The target is the Transcription regulator PadR N-terminal domain-containing protein from a Planctomycetota bacterium: MNLQPLVLALLEGGPLYGYLIAQRARKKAGLKWEEGTLYPLLHKMERGGLVRSEWREAPGERRRKYYALTRSGHAALAGARTDWREQVKAVSRILLGGRHADAR

The starting design is a 69-residue minibinder: SKRKKRRKIIKILFKIIEKLIKEYGLEDDFMDNLNGAIDMAAEDDEEQDEEALKFLIYILKKILKKIFN

Predicted structure:
Amino acid sequence: MNLQPLVLALLEGGPLYGYLIAQRARKKAGLKWEEGTLYPLLHKMERGGLVRSEWREAPGERRRKYYALTRSGHAALAGARTDWREQVKAVSRILLGGRHADAR
Amino acid sequence: SKRKKRRKIIKILFKIIEKLIKEYGLEDDFMDNLNGAIDMAAEDDEEQDEEALKFLIYILKKILKKIFN
């Protein structure tokens, strides 16, 4: 399963550090992501220009690396949403025989 | 208990990994990963403890490979 579009969507509302990204996936959709998969993906997305990161630190708290979407990241998210909508339509025509569309 | 033993191992691994990161100047590569593991273990959740342990072992392997390669 390609996790990149989901990470992009979770970051749409603003910068998050890796633990919060994983926590929100669990809370919103019941998705449990292995951190050994998530963190390498975040690094790959940063190398690809889809996200940028910065360290933030509050007094008395551990440093956290916050990730935010770049302009390219926002564009990739929009494209991923379009692709998903088209895939759902195609699958529904075969699997559901068009009943979903008829039930409008 | 098994969970109590796992939490002891997690604490030991945190200290070892943090020391290696600082000693070899690997903060940019691994401190975020380590902080994520700390956050997972801070939840009072047995499943998160198990995942934190797996992630710490993964981090340690990557650090050792980077130091000795």

The site on the target draws on helices (Y19, R26, E35, G36, Y39, P40, H43), strands (W55, R64, K65, Y67) and loops (Y17, K32, E34, R62, R63). All structures and effects described here come from computation, not from experiment. Each step mutates the parent, meaning the best design so far, and is compared with it.

The first step introduces N33Y, N35D and E43Q in the binder's helix 2. The starting design cannot be placed reliably on the target, so the old residues have no assignable partners. The triple variant is predicted to bind far better and becomes the parent. Y33 lies against the target's Y39, P40 and H43, and Q43 against its Y19. D35 makes a salt bridge and a backbone hydrogen bond with the target's R62. A broad ring and a complementary charge plausibly help settle the binder in place, but this step cannot divide the credit.

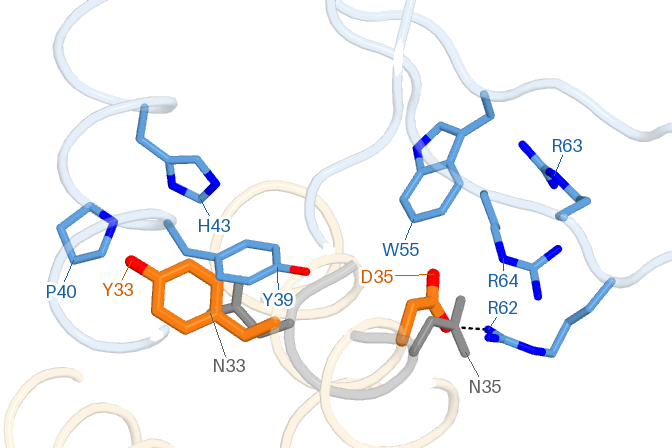
Binder mutations N35D and N33Y near the target's Y39, P40, H43 and R62, with old side chains gray, new ones orange and target residues blue. These views use one predicted model apiece and draw its polar contacts as dashes; the text counts only contacts that most of the models share.

Next comes E51D, in helix 3, where the parent's glutamate sits close to the like charge of the target's E35. From what the model says, E51D likely enhances binding greatly, and it is carried forward. D51 forms a salt bridge with the target's K32, and the binder's E47 gains one with R26, while the binder's D32 leaves the target's Y39. Removing one methylene appears to move the carboxylate from a repulsive neighbor to an attractive one.

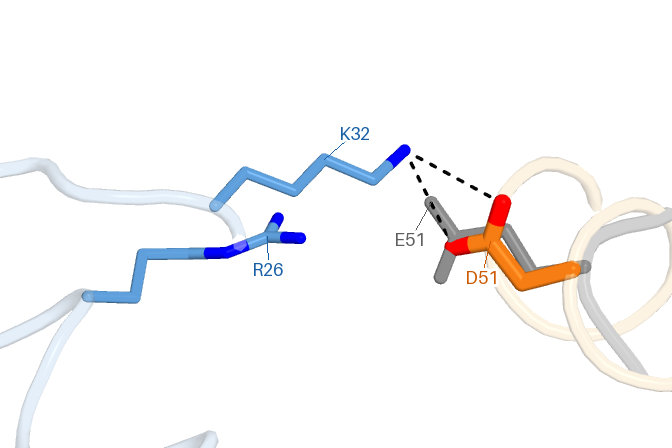
E51D, with the target's R26 and K32.

Y33E puts an acid in place of the binder ring that covers the target's Y39, P40 and H43. The predicted outcome, relative to the parent, is a large loss. E33 still reaches Y39 and H43 but not P40. The binder's D32 returns to Y39, and its K54 loses a salt bridge with the target's E34. A narrow, charged side chain is probably a poor cover for a patch made of rings.

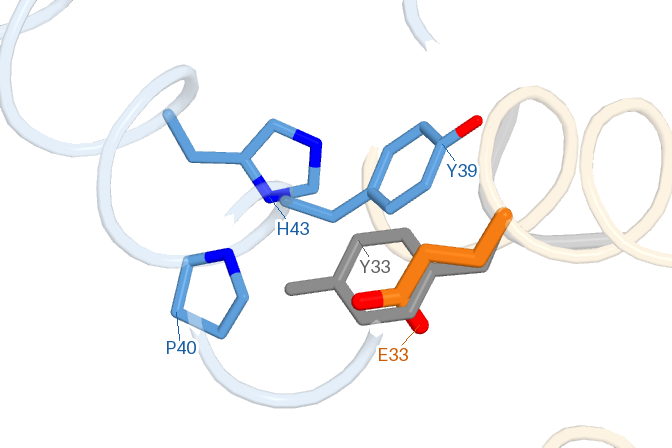
Y33E, with the target's Y39, P40 and H43.

D28E lengthens an acid in helix 2 that only grazes the target's H43 and K65. Against the parent, D28E likely ties on predicted binding, and it is not kept. E28 is just as loosely associated with those residues, which suggests that the position is too peripheral for the extra length to matter.

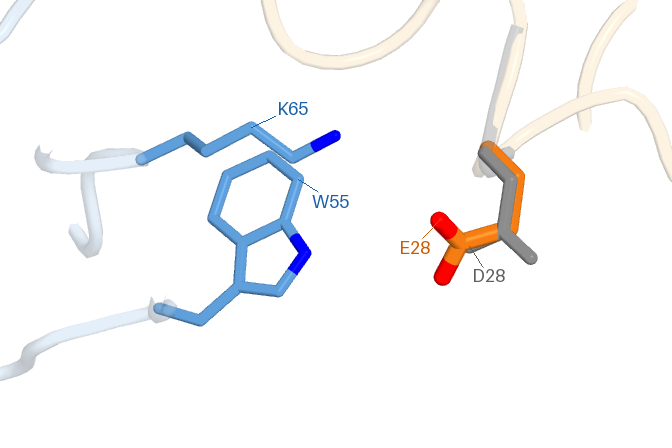
D28E, with the target's W55 and K65.

The following step combines D28E with Q43N and F55Y. In the parent, D28 skirts the target's H43 and K65, Q43 rests on Y19, and F55, in helix 3, lies across E35, G36 and Y39. With the parent as the baseline, the combination lowers predicted affinity sharply. E28 stays marginal, N43 hydrogen-bonds to Y19, and Y55 keeps E35 and Y39 but loses G36. The binder's M40 parts from the target's E35, its Y58 loses a hydrogen bond to the G36 backbone, and the K54 bridge breaks, while D32 again meets Y39. Since D28E alone makes little difference, suspicion falls on the other two mutations.

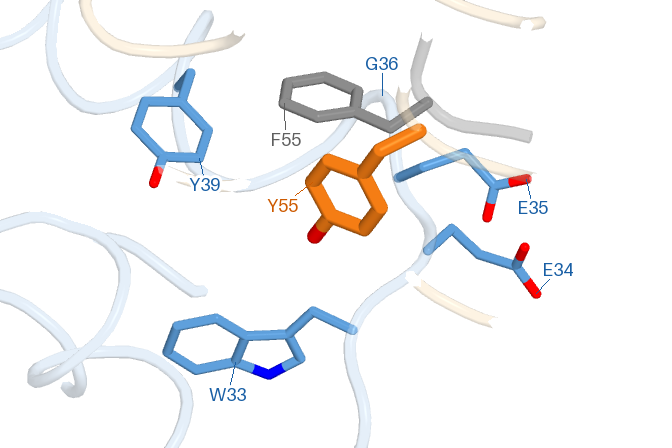
F55Y, with the target's E34, E35, G36 and Y39.

Y33L offers an aliphatic side chain where the binder's tyrosine meets the target's Y39, P40 and H43. The Y33L variant is predicted to bind worse than the parent. L33 retains only Y39, which the binder's D32 now touches too. The drop is smaller than with glutamate, so nonpolar character may count for something, but leucine seems to lack the breadth to span the patch.

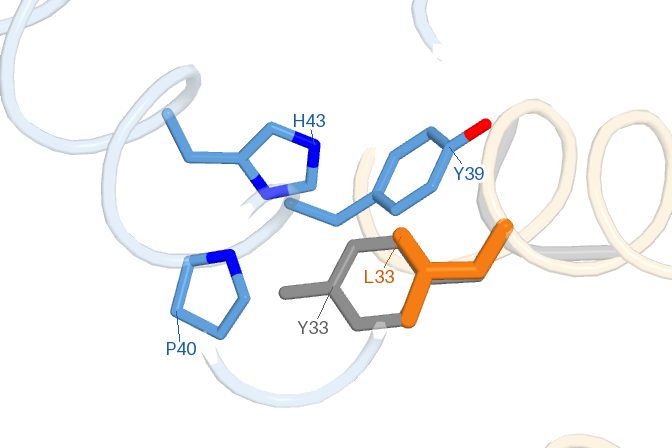
Y33L, with the target's Y39, P40 and H43.

F55Q replaces the binder's phenyl ring over the target's E35, G36 and Y39 with an amide. According to the model, this likely diminishes binding greatly. Q55 merely brushes E35 and Y39, and its neighbors rearrange. The binder's Y33 gives up H43 and hydrogen-bonds to the G36 backbone, Y58 meets E35, D32 meets Y39, and M40 and K54 lose their acidic partners. Glycine leaves a helix surface exposed for a flat ring to lie on, and a flexible polar chain is presumably a poor substitute.

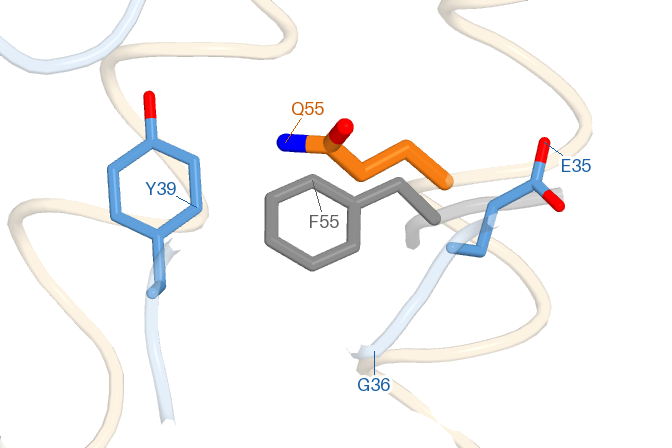
F55Q, with the target's E35, G36 and Y39.

D32V, E47D and K54Y together alter a set of charged binder residues. D32 hydrogen-bonds to the target's H43 and Y67 and leans on K65, E47 bridges to R26 and K32, and K54 bridges to E34. The computed outcome is a heavy loss, and the variant has no dependable placement on the target. Valine cannot make side-chain hydrogen bonds, aspartate has less reach than glutamate, and tyrosine has no positive charge. Any of these could be responsible.

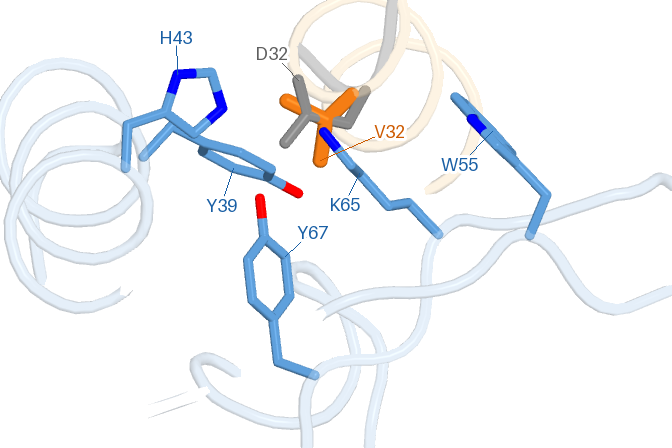
D32V laid onto the parent's pose, with the target's H43, K65 and Y67.

F55Y is now made alone, adding a hydroxyl to the binder ring that contacts the target's E35, G36 and Y39. Against the parent, it loses on predicted binding by a wide margin. The model cannot position this variant with confidence, so there are no new contacts to interpret. The ring may fit too closely to accept a polar extension. This mutation could by itself account for the loss seen when it accompanied D28E and Q43N.

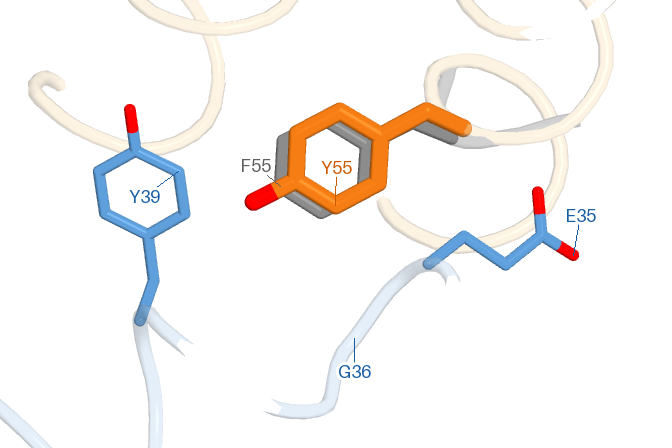
F55Y, with the target's E35, G36 and Y39.

F55L exchanges the same ring, with its contacts to the target's E35, G36 and Y39, for a branched hydrocarbon. Predicted affinity falls far below the parent's. L55 holds only E35. As with glutamine, the binder's D32 meets Y39, Y58 meets E35, and M40 and K54 lose their partners, and Y58 also loses its hydrogen bond. Neither hydrophobicity nor aromaticity seems sufficient here, so the position probably depends on the particular shape of phenylalanine.

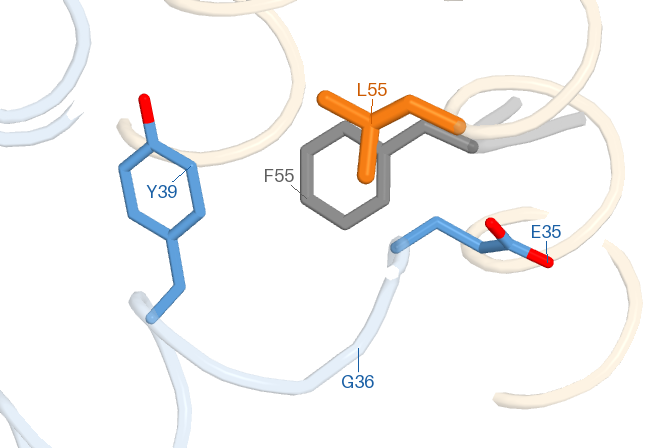
F55L, with the target's E35, G36 and Y39.

Another step joins D39E, Q43R and Y58A. The binder's D39 touches the target's Y19 and forms salt bridges with R62 and R64, Q43 also touches Y19, and Y58 lies on G36 and hydrogen-bonds to its backbone. This variant is predicted to bind far worse, and its position on the target is uncertain. A longer acid might miss the arginines, an added arginine might be repelled by them, and alanine removes a ring, but these effects cannot be separated.

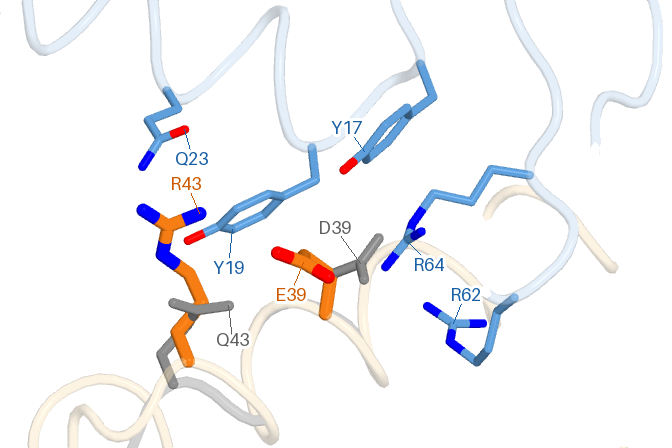
D39E and Q43R laid onto the parent's pose, with the target's Y19, R62 and R64.

Y58F removes the hydroxyl from the helix 3 tyrosine that rests on the target's G36 and hydrogen-bonds to its backbone. The model indicates that Y58F likely enhances binding, and this variant becomes the parent. The hydrogen bond is gone, but F58 keeps G36 and now also contacts P40. A hydroxyl must shed water to bond at an interface, so it may have contributed little, and without it the ring seems free to settle against the proline.

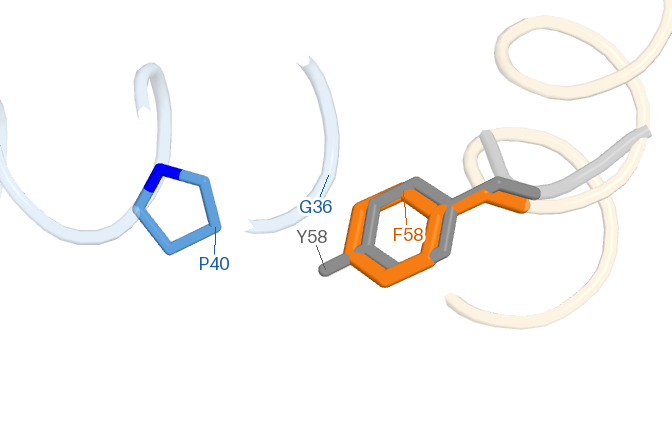
Y58F, with the target's G36 and P40.

D35S, D51Y and F58H are then applied together. In the parent, D35 has a backbone hydrogen bond with the target's R62, D51 pairs with K32, and F58 covers G36 and P40. The predicted result is a large loss. S35 makes only glancing contact with R62, R63 and R64, as does Y51 with K32 and E35, while H58 keeps G36 alone. The binder's K54 bridge breaks and its D32 returns to Y39. Each mutated position loses an interaction, so the damage may well be shared.

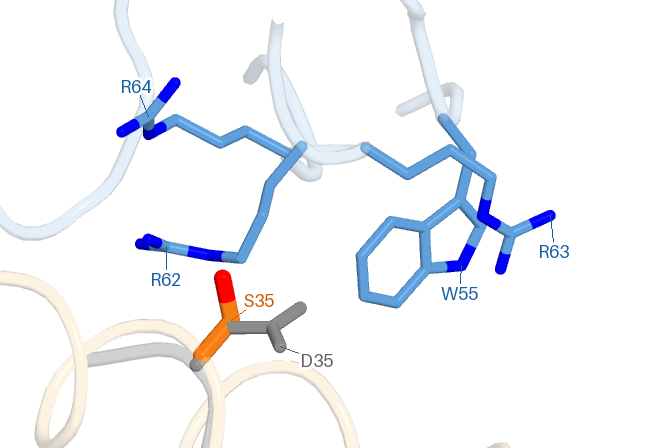
D35S, with the target's R62, R63 and R64.

The next combination is Y33T, Q43W and Q48V. The binder's Y33 spans the target's Y39, P40 and H43, while Q43 rests on Y19 and Q48, from helix 3, hydrogen-bonds to it. Against the parent, the variant is expected to lose badly on binding, and no trustworthy complex emerges. Losing the ring at 33 fits the earlier declines there, although added bulk and a missing hydrogen bond beside Y19 could also contribute.

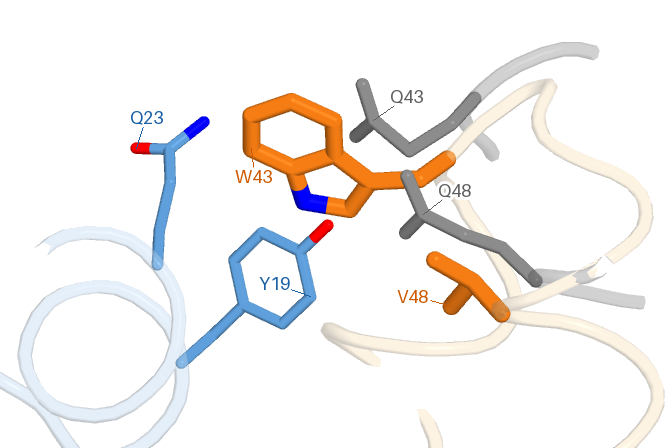
Q43W and Q48V, with the target's Y19 and Q23.

D51K reverses the charge of the binder residue paired with the target's K32. Relative to the parent, it lowers predicted affinity. K51 finds a salt bridge of its own, with the target's E35, but the K32 pairing is gone and the binder's Q48 no longer hydrogen-bonds to Y19. Salt bridges are apparently not interchangeable here, perhaps because aspartate better preserves the surrounding polar contacts.

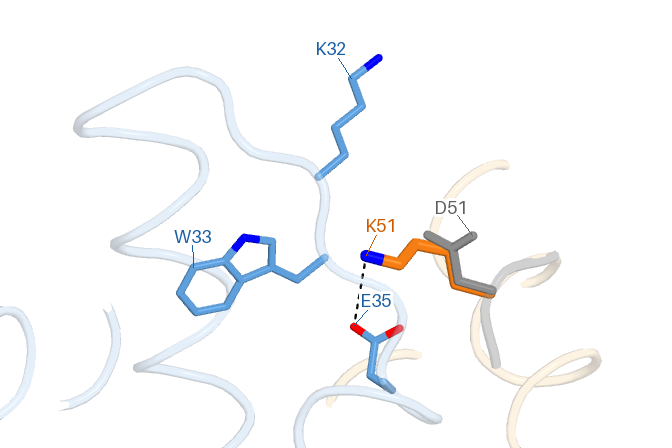
D51K, with the target's K32 and E35.

Q43N, taken alone, shortens the binder amide that lies against the target's Y19. The Q43N variant is predicted to bind the target less well than the parent does. N43 trades that packing for a hydrogen bond to Y19, with no other change in contacts. The longer glutamine may offer the ring more surface, which would be worth more than a bond that water can also supply.

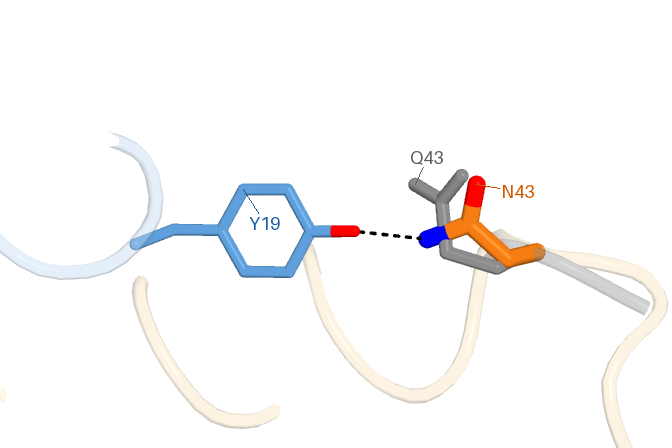
Q43N, with the target's Y19.

M40I, Q43V and E47G change binder residues in helices 2 and 3. M40 touches the target's Y19 and E35, Q43 touches Y19, and E47 bridges to R26 and K32. From what the model says, the set likely weakens binding severely, and the variant cannot be docked with confidence. The beta-branched residues have less reach and suit helices less well, and glycine removes the charge, but no single cause can be assigned.

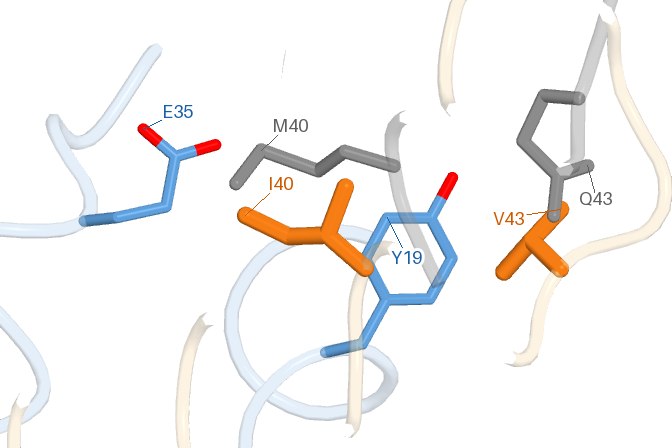
M40I and Q43V, with the target's Y19 and E35.

The best design carries N33Y, N35D, E43Q, E51D and Y58F. It has a confidently modelled interface and is predicted to bind far better than the start. Its sequence is: SKRKKRRKIIKILFKIIEKLIKEYGLEDDFMDYLDGAIDMAAQDDEEQDEDALKFLIFILKKILKKIFN

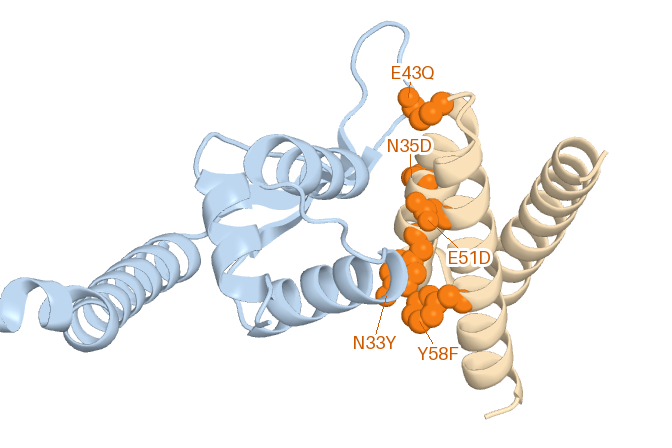
The final complex, with the target pale blue, the binder pale orange and the side chains that differ from the start shown as orange spheres.

For this target, the predictions favor broad rings over the helical patch around G36, Y39 and P40: tyrosine at binder position 33 and phenylalanine at 55 and 58. Position 55 appears especially strict, rejecting tyrosine, leucine and glutamine alike. At the target's Y19, they favor glutamine over asparagine at binder position 43, supported by D39, M40 and Q48. The binder's M31 and I38 add packing against the target's W55 and R62.

Around these contacts, the predictions favor matched polar groups. The clearest case is a short acid at binder position 51, facing the target's K32. The best design also sets D32 against the target's H43 and Y67, D35 against R62, D39 against R62 and R64, E47 against R26 and K32, and K54 against E34, though none of these is tested in isolation. Position 28 accepts either acid. The changes to avoid, on these predictions, are smaller side chains in place of the rings, hydroxyls on the rings at 55 and 58, a longer acid or a lysine at 51, and hydrogen bonds gained at the expense of close packing.